The target is the SMC-Scp complex subunit ScpB from Betaproteobacteria.

Target sequence: MSLFLDELTHAKRVLEAVLMASHEALPLDEIVKVFDPPVPMETVRLLLADLGAEWKTRGSCELVQVAGGYRFQTRVEMQPFLDRLSPEKPPKYSRAVMETLAIIAYRQPATRGEIEAIRGVAVSTGILKALEDRSWVEVIGHKDTPGRPALYATTKQFLNDLSLRSLSELPPLAELDAHPALELPEVPQEPIYPEQGRLDHDAEPVLPGETPLPESADAQIFELGAAEAPPTEVPPSPPSPTVH

Starting minibinder sequence: ETLAEKIAKFLKEGKEDPEDLLYDMLIDIIYRNRHGHHGHHHIAEFLSEDGDKAAAYLLAYAIIFILTKREEKQ

Structure prediction before any mutation:
């Protein structure tokens, strides 16, 4: 079926409505399923780019791409107005939970012991469970050392919640040495973030529950987030083994 | 001025402990991204262009604070 200009305009309005109605980012392969008869994936990509360009001029909202796909979000400039409508403060997470998340994001894959070495204090099972319950962190394998400890990594939902397309968008620590008040310690000589092509969801179409992650690894939502993770309908288990 | 520099200055110039402010800001951004309604954001009035990357830079500064404390313990 050929797509005429009127049909393309209608398809773009359909995409706009679907994305506005969704509370979660929608992956491209889910977005294409809304069309019957089917619209080619490349046509949907072009329509999404055109839709994004339309919204750049409106100032209130923007269409963005994150690891989980495409979503609308309010522009940051609107935040003062939104704050007046909903003055409720966000729930707080413990510092221990957030520190552990930061360590995993930059040093994944990491065992509990490796995380503890970086933090300088014990990391309880409850901290790791809190991160898992929010779908920010998952076990991707086990290290080949005595005890076979679990290897932790961040998830696709973690990337969505930080508005990232991939881990490669995390800034290298060497680039953050500009402000003296924050003192930069010995920065690792290599970037800590994983290689893009190995952990990008585009690069590894992995089935849930398939083979264990490589042993050579020396080895991925809010505290409200358990209810928020399911709208993606995709298991939040990018098999993201990080090579160090 | 880069986004990283804006964040660093904001953390330094705040009346709060820089780490407490850092995690409050990170939590605020994550909450916004997850729920579609927002609590108070410490950095909203300060970020005019690309606030979407603020969470990543806050996370990077968090790891720097952690590594700095590890260095001081040694």
């Amino acid at each position: 079926m050929s797509l005429f200009l009127d049909e393309l305009t209608h398809a773009k309005r359909v995409l706009e409505a679907v994305l506005m109605a969704s509370h979660e980012a929608l992956p491209l392969d889910e977005i294409v399923k809304v069309f019957d008869p089917p619209v080619p994936m490349e046509t949907v990509r072009l329509l999404l780019a055109d839709l994004g360009a339309e919204w750049k001029t409106r100032g209130s909202c923007e269409l963005v791409q994150v690891a989980g796909g495409y979503r609308f979000q309010t522009r940051v400039e609107m935040q003062p107005f939104l704050d007046r409508l909903s003055p409720e403060k966000p729930p707080k997470y413990s510092r221990a939970v957030m520190e552990t998340l930061a360590i995993i994001a930059y040093r994944q894959p990491a065992t509990r012991g490796e995380i503890e070495a970086i933090r300088g204090v014990a990391v309880s099972t409850g901290i790791l469970k809190a991160l898992e319950d929010r779908s920010w962190v998952e076990v991707i394998g086990h290290k080949d050392t005595p005890g076979r400890p679990a290897l932790y990594a961040t998830t696709k939902q973690f990337l969505n919640d930080l508005s990232l397309r991939s881990l490669s968008e995390l800034p290298p620590l060497a680039e953050l040495d500009a402000h003296p008040a924050l003192e930069l310690p010995e920065v690792p000589q290599e970037p800590i973030y994983p290689e893009q092509g190995r952990l990008d969801h585009d690069a590894e179409p992995v089935l849930p529950g398939e083979t264990p992650l490589p042993e050579s690894a020396d080895a991925q939502i809010f505290e409200l987030g358990a209810a928020e993770a399911p709208p993606t309908e995709v298991p939040p288990s990018p098999p993201s083994p990080t090579v160090h | 001025e880069t986004l990283a520099e804006k964040i660093a200055k904001f953390l330094k110039e705040g009346k709060e402990d820089p780490e407490d402010l850092l995690y409050d800001m990170l939590i605020d951004i994550i909450y916004r991204n997850r729920h579609g309604h927002h609590g108070h954001h410490h950095i909203a009035e300060f970020l005019s262009e690309d606030g979407d990357k603020a969470a990543a830079y806050l996370l990077a500064y968090a790891i720097i604070f952690i590594l700095t404390k590890r260095e001081e313990k040694q």

All structures, and the effects of every edit on binding, are computed predictions rather than measurements.

## Trial 1: K9M and A60V

Binder K9, in helix 1, has no steady target contact, while A60, in helix 4, packs against target Y106 and P171. Against the current lead, here the starting design, the pair is predicted to be far worse and is dropped. No reliable pose emerges. Branched valine may crowd a space suited to alanine, though K9M could also contribute.

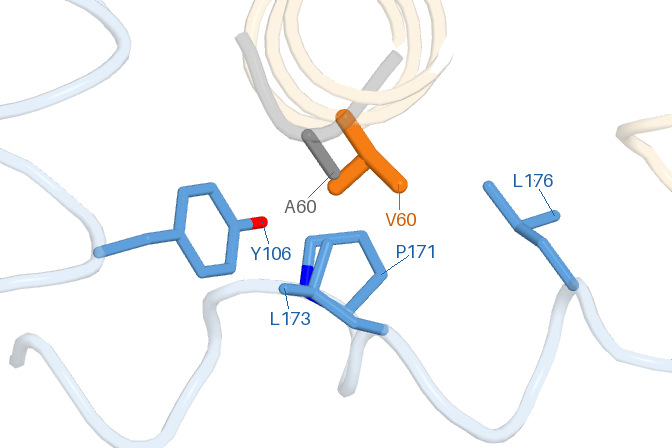
A60V near target Y106, P171, L173 and L176, with the old side chain gray, the new one orange and target residues blue. These views use one predicted model apiece and draw its polar contacts as dashes; the discussion ignores those that don't recur across predictions.

## Trial 2: R32L and R34K

In binder helix 2, R32 grazes target Q73, T74 and Q79, and R34 forms a salt bridge with target D161. With these edits, the binder is predicted to bind less readily, so the lead stays. The pose shifts and L32 only brushes target Q79. K34 lies against target D161 without the bridge and near the like-charged R134, a plausible cost.

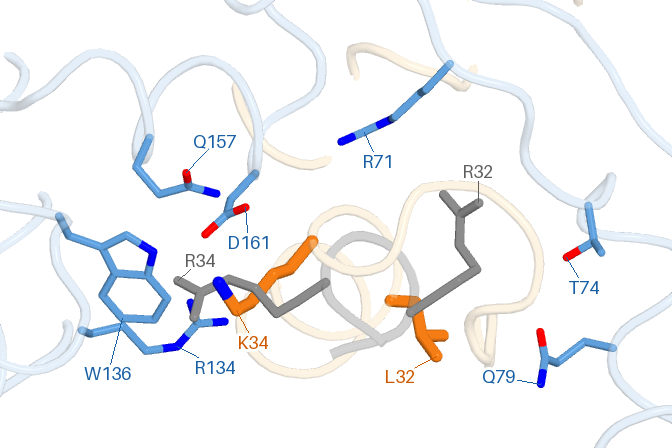
R32L and R34K with target Q79, R134 and D161.

## Trial 3: A8Q and L11V

In binder helix 1, A8 rests on target H179 and L182, and L11 also meets L182. With both edits in place, the modelled engagement is worse than the current lead's, and neither is kept. The binder shifts, and both positions lose steady contact. A longer polar residue and a shorter hydrophobe probably cover the target leucine poorly.

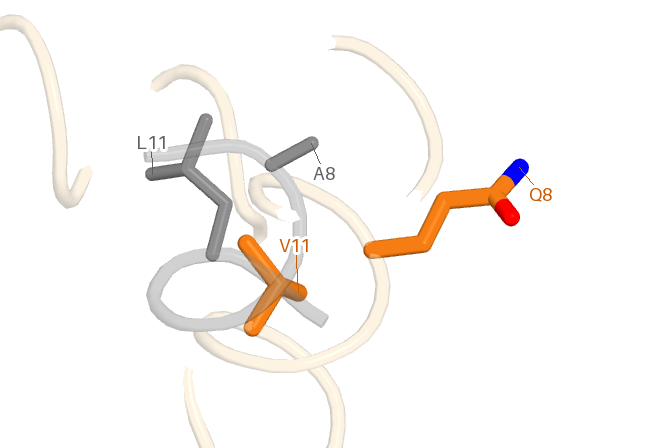
A8Q and L11V, with the old binder laid onto the new pose and no target residue close enough to draw.

## Trial 4: L59K and L67F

In binder helix 4, L59 packs against target A102, Y106 and F158, while L67 skims target I118 and L173. The model suggests that these edits leave affinity far lower, and they are discarded. There is no dependable pose to inspect. Burying lysine's charge among hydrophobic residues is a likely cause, although the bulkier F67 may share the blame.

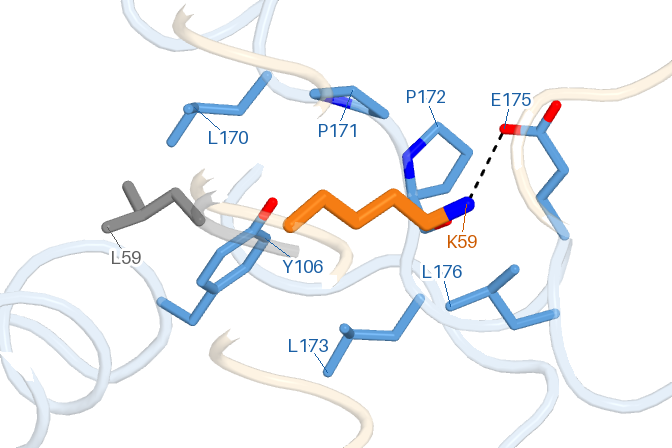
L59K with target Y106, P171 and L173.

## Trial 5: I30M and I63F

Binder I30, in helix 2, touches target W136, D161 and L162, and I63, in helix 4, touches target I103, Y106 and L173. The predicted effect of the pair is to boost binding, and it becomes the current lead. Both positions keep their partners, with M30 adding target L101 and F158, and F63 adding target A102 and R107. Flexible methionine and a broad aromatic ring seem to fill this largely hydrophobic surface better, though their shares cannot be separated.

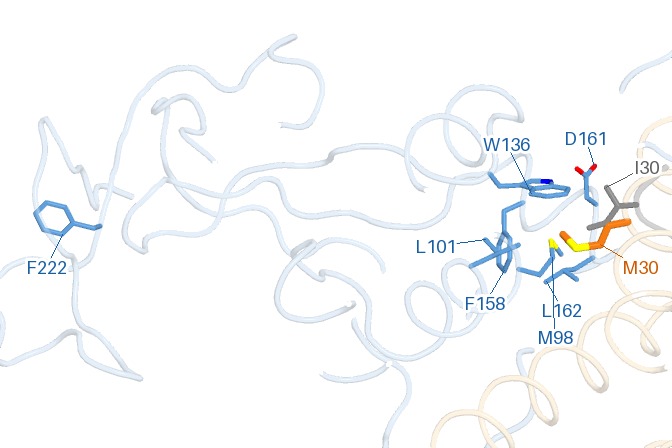
I30M with target L101, W136, F158, D161 and L162.

## Trial 6: E5Y and I66L

Binder E5, in helix 1, lacks a steady contact, and I66, in helix 4, packs against target E99 and I103. In this variant, predicted recognition about equals that of the current lead, which stays. L66 keeps the same partners, as suits a conservative swap, and Y5 reaches target A181 without evident benefit.

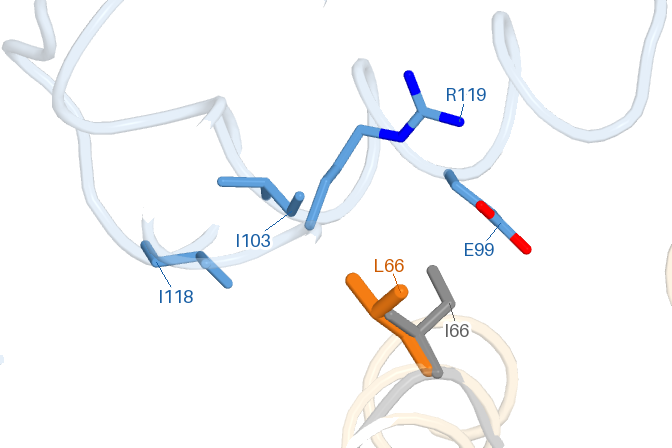
I66L near target E99, I103 and I118, with the old binder laid onto the new pose.

## Trial 7: K12R, Y31H and H37Q

Binder K12 grazes target A181. Binder Y31 hydrogen-bonds to target E88 and lies on P90 and P91, while H37, in a binder loop, brushes target T74, Q79 and L82. Compared with the current lead, the trio is predicted to be better, and all three edits carry forward.

In a shifted pose, R12 hydrogen-bonds to the backbone of target A181. H31 loses the E88 bond but keeps both prolines and adds target F222. Q37 hydrogen-bonds to target Q79 and packs against L82, and neighboring binder H38 gains bonds to the backbone of target T74 and V76. Better polar anchoring may explain the gain.

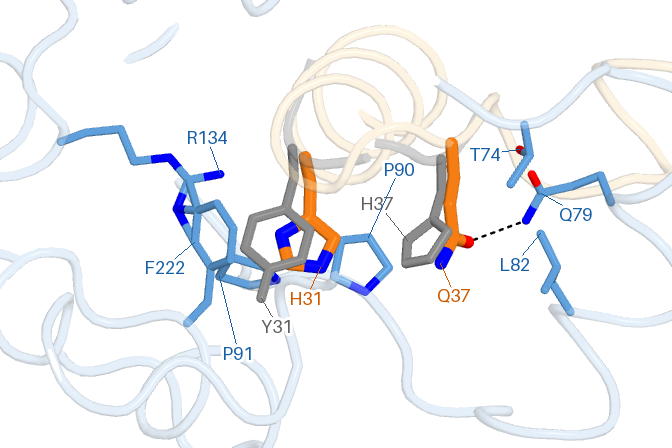
Y31H and H37Q near target Q79, L82, P90, P91 and F222, with the old binder laid onto the new pose.

## Trial 8: Y23L and E71K

Binder Y23, in helix 2, spans target R95, M98 and E99, while binder E71 has no steady contact. Carrying these edits, the binder is expected to bind less readily, and the lead is unchanged. K71 finds no partner, L23 loses target E99, and the shifted pose breaks the bonds between binder G36 and target T74. Leucine may be too small to replace the ring.

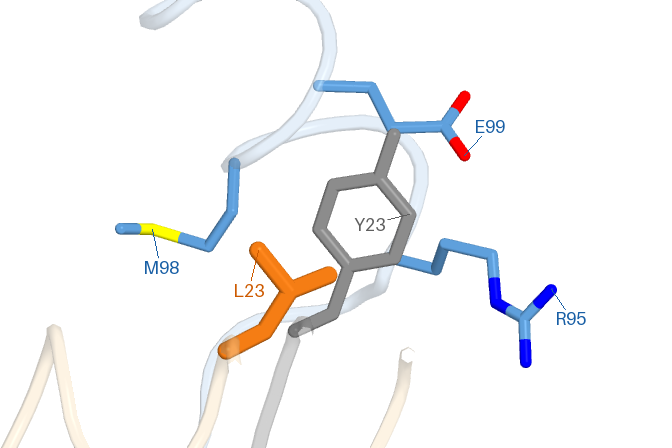
Y23L with target R95, M98 and E99.

## Trial 9: I27A and H40Y

Binder I27, in helix 2, packs against target Y93 and M98, and loop residue H40 against target D83. With these edits in place, predicted engagement falls below the current lead's, so both are dropped. The pose moves and Y40 has no steady contact. A27 keeps its partners but presumably offers them too little hydrophobic surface.

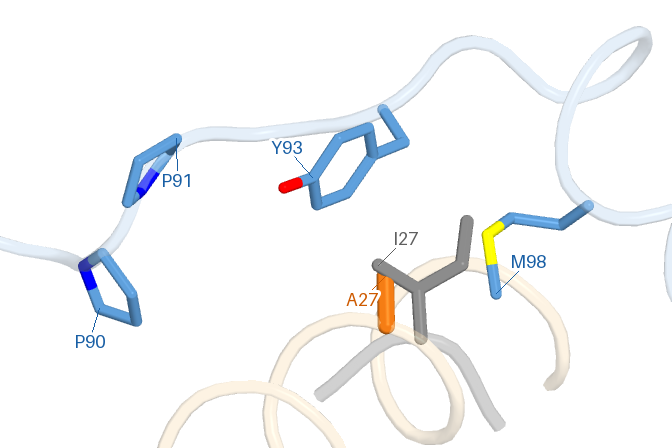
I27A with target P90, P91, Y93 and M98.

## Trial 10: D20F and R34Q

Binder D20 forms a salt bridge with target R95. Binder R34 forms another with target D161 and also contacts R134 and Q157. The model puts affinity lower with these edits, and the lead stays. In the altered pose, F20 only grazes target R95, while Q34 retains a bond to the target R134 backbone but cannot pair charges. Losing both bridges is the likely cost.

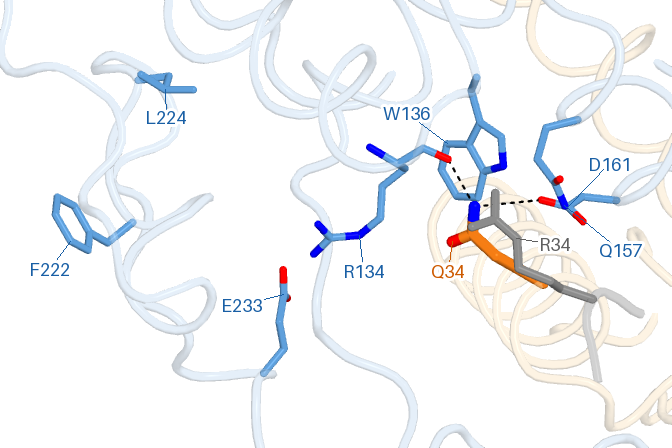
R34Q with target R134, W136, Q157 and D161.

## Trial 11: E19F and N33A

In helix 2, binder E19 forms a salt bridge with target R95, and N33 hydrogen-bonds to target R71, S163 and the D161 backbone. Together, the edits are predicted to reduce binding greatly, and they are rejected. The binder shifts, F19 spreads over target R95, M98 and E99, and A33 merely rests on target R71. The added packing apparently cannot replace the lost bridge and hydrogen bonds.

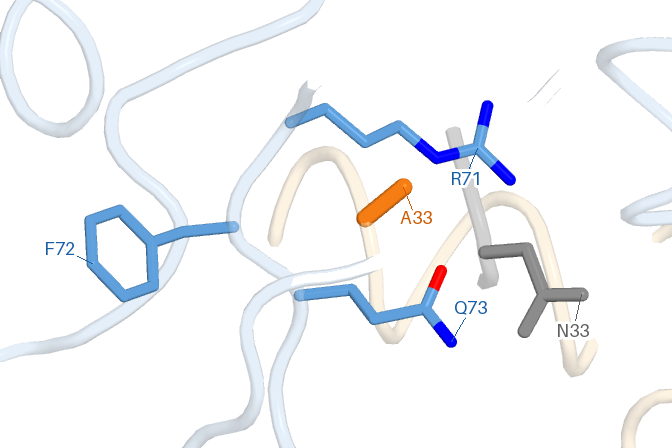
N33A near target R71, F72 and Q73, with the old binder laid onto the new pose.

## Trial 12: D17H and E19Y

Binder D17, in a loop, and E19 both form salt bridges with target R95. In this variant, computed recognition is poorer than in the current lead, which is retained. The pose shifts, with H17 meeting target P191 and Y19 only skimming R95. Removing two acids probably leaves that arginine less well complemented.

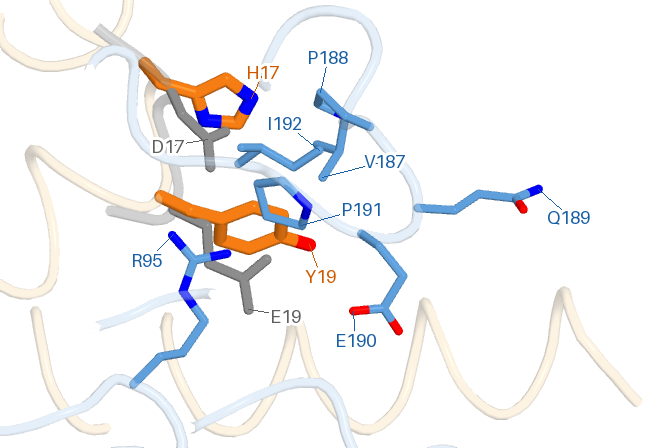
D17H and E19Y with target R95, E190 and P191.

## Trial 13: H38Q and H41N

Binder H38 hydrogen-bonds to target T74, V76 and Q79. Binder H41, in helix 3, lies on target Q79 and P80 and bonds to D83. Against the current lead, the pair is predicted to be worse and is set aside. After a shift, Q38 still holds target T74 and V76, but N41 only brushes target P80 and D83. The histidine rings may supply packing and bond geometry that amides cannot match.

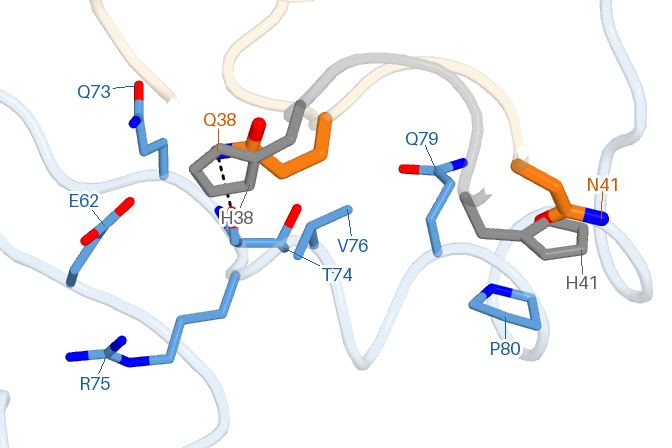
H38Q and H41N with target T74, V76, Q79 and P80.

## Trial 14: I43L and F65L

Binder I43, in helix 3, has no steady contact, and F65, in helix 4, packs against target L184. So edited, the binder is predicted to bind more readily and becomes the current lead. L43 still has no partner and L65 only grazes target L182, so their contacts do not explain the gain. The helices may settle differently, since binder A4, E45 and Y57 pick up target L176, V76 and E175, respectively, even as binder D17 loses its bridge to target R95.

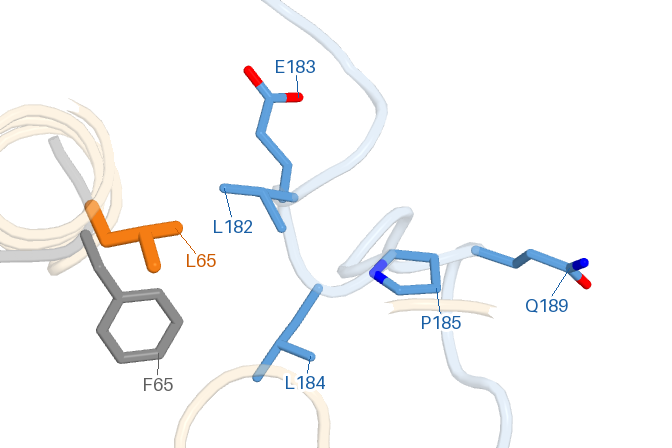
F65L with target L182, L184 and P185.

## Trial 15: Y23L and Y61F

Binder Y23 covers target R95, M98 and E99, and Y61, in helix 4, packs against target L176 and L182. With both edits in place, modelled engagement is weaker than the current lead's, and neither is kept. The pose shifts and F61 keeps both leucines, but L23 retains only target R95. That shrunken contact is the more visible cost.

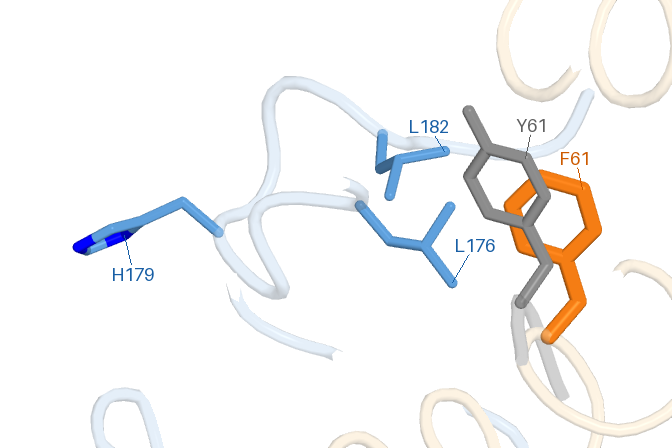
Y61F with target L176, H179 and L182.

## Trial 16: Y23L and D52P

Y23L is now paired with an edit at binder D52, in helix 4, which grazes target L162 and S163. The model suggests lower affinity than before, so the lead stays. L23 again holds only target R95, P52 makes glancing contacts, and binder N33 loses its bond to target S163. Y23L has fared worse with three different partners, which implicates it, although it is never tested alone.

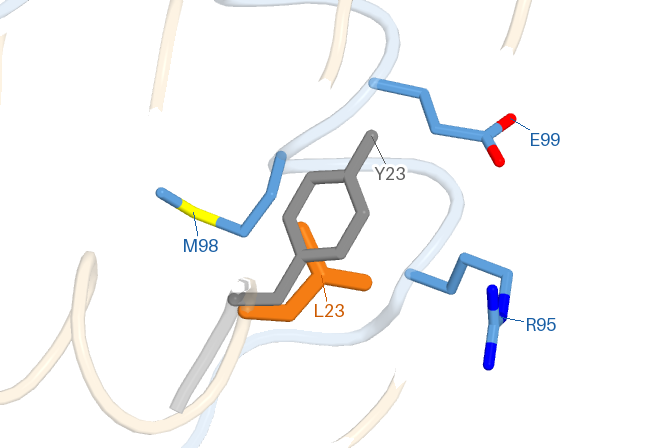
Y23L with target R95, M98 and E99.

## Trial 17: R12K, Q37H and E45P

Binder R12 bonds to the target A181 backbone, Q37 bonds to target Q79, and E45, in helix 3, rests on target V76. The predicted effect of these edits is to reduce binding, and they are dropped. In the shifted pose, K12 loses its hydrogen bond, H37 switches to target E88, and P45 has no steady contact. Undoing two edits from trial 7 may be costly, but proline could also disturb the helix.

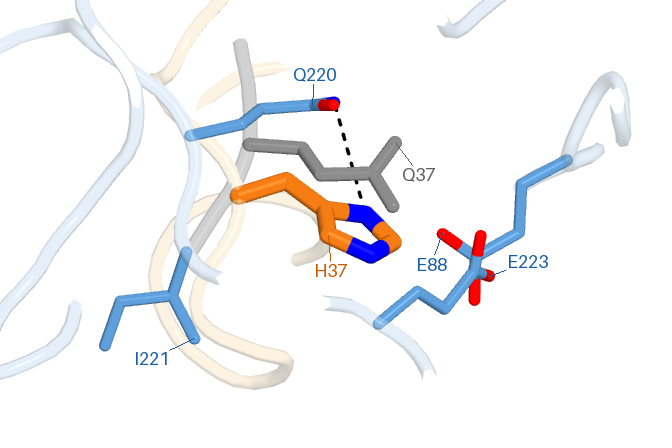
Q37H near target E88, Q220 and I221, with the old binder laid onto the new pose.

## What the predictions favor

The best design comes from trial 14 and carries K12R, I30M, Y31H, H37Q, I43L, I63F and F65L. It is predicted to be far better than the start, with a confidently modelled interface.

Final sequence: ETLAEKIAKFLREGKEDPEDLLYDMLIDIMHRNRHGQHGHHHLAEFLSEDGDKAAAYLLAYAFILILTKREEKQ

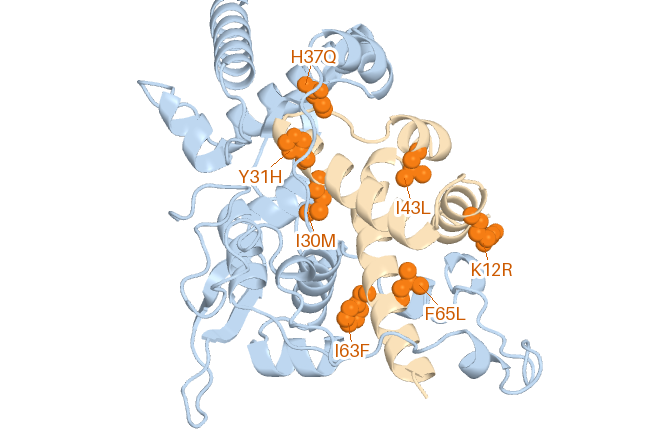
The final complex, with the target pale blue, the binder pale orange and side chains that differ from the start as orange spheres.

Every trial combines edits, so single-position preferences are inferences. The predictions favor a well-filled hydrophobic center, with binder M30 against target L101, W136 and F158, binder L59 against target A102 and F158, and binder F63 against target I103, Y106 and L173. Nearby, they favor a ring at binder position 23 and a sizable hydrophobe at 27, both on target M98. Binder positions 8 and 60 appear to suit small side chains.

Around that center, they favor acids at binder 19 and 20 for target R95, and arginine at binder 34 for target D161. Binder R12, N33, Q37 and H38 supply hydrogen bonds, while H31 and H41 lay their rings on target prolines.

The changes to avoid are charge in the hydrophobic center, crowding at binder position 60, trimming the side chains over target M98, and trading salt bridges or hydrogen bonds for nonpolar contact.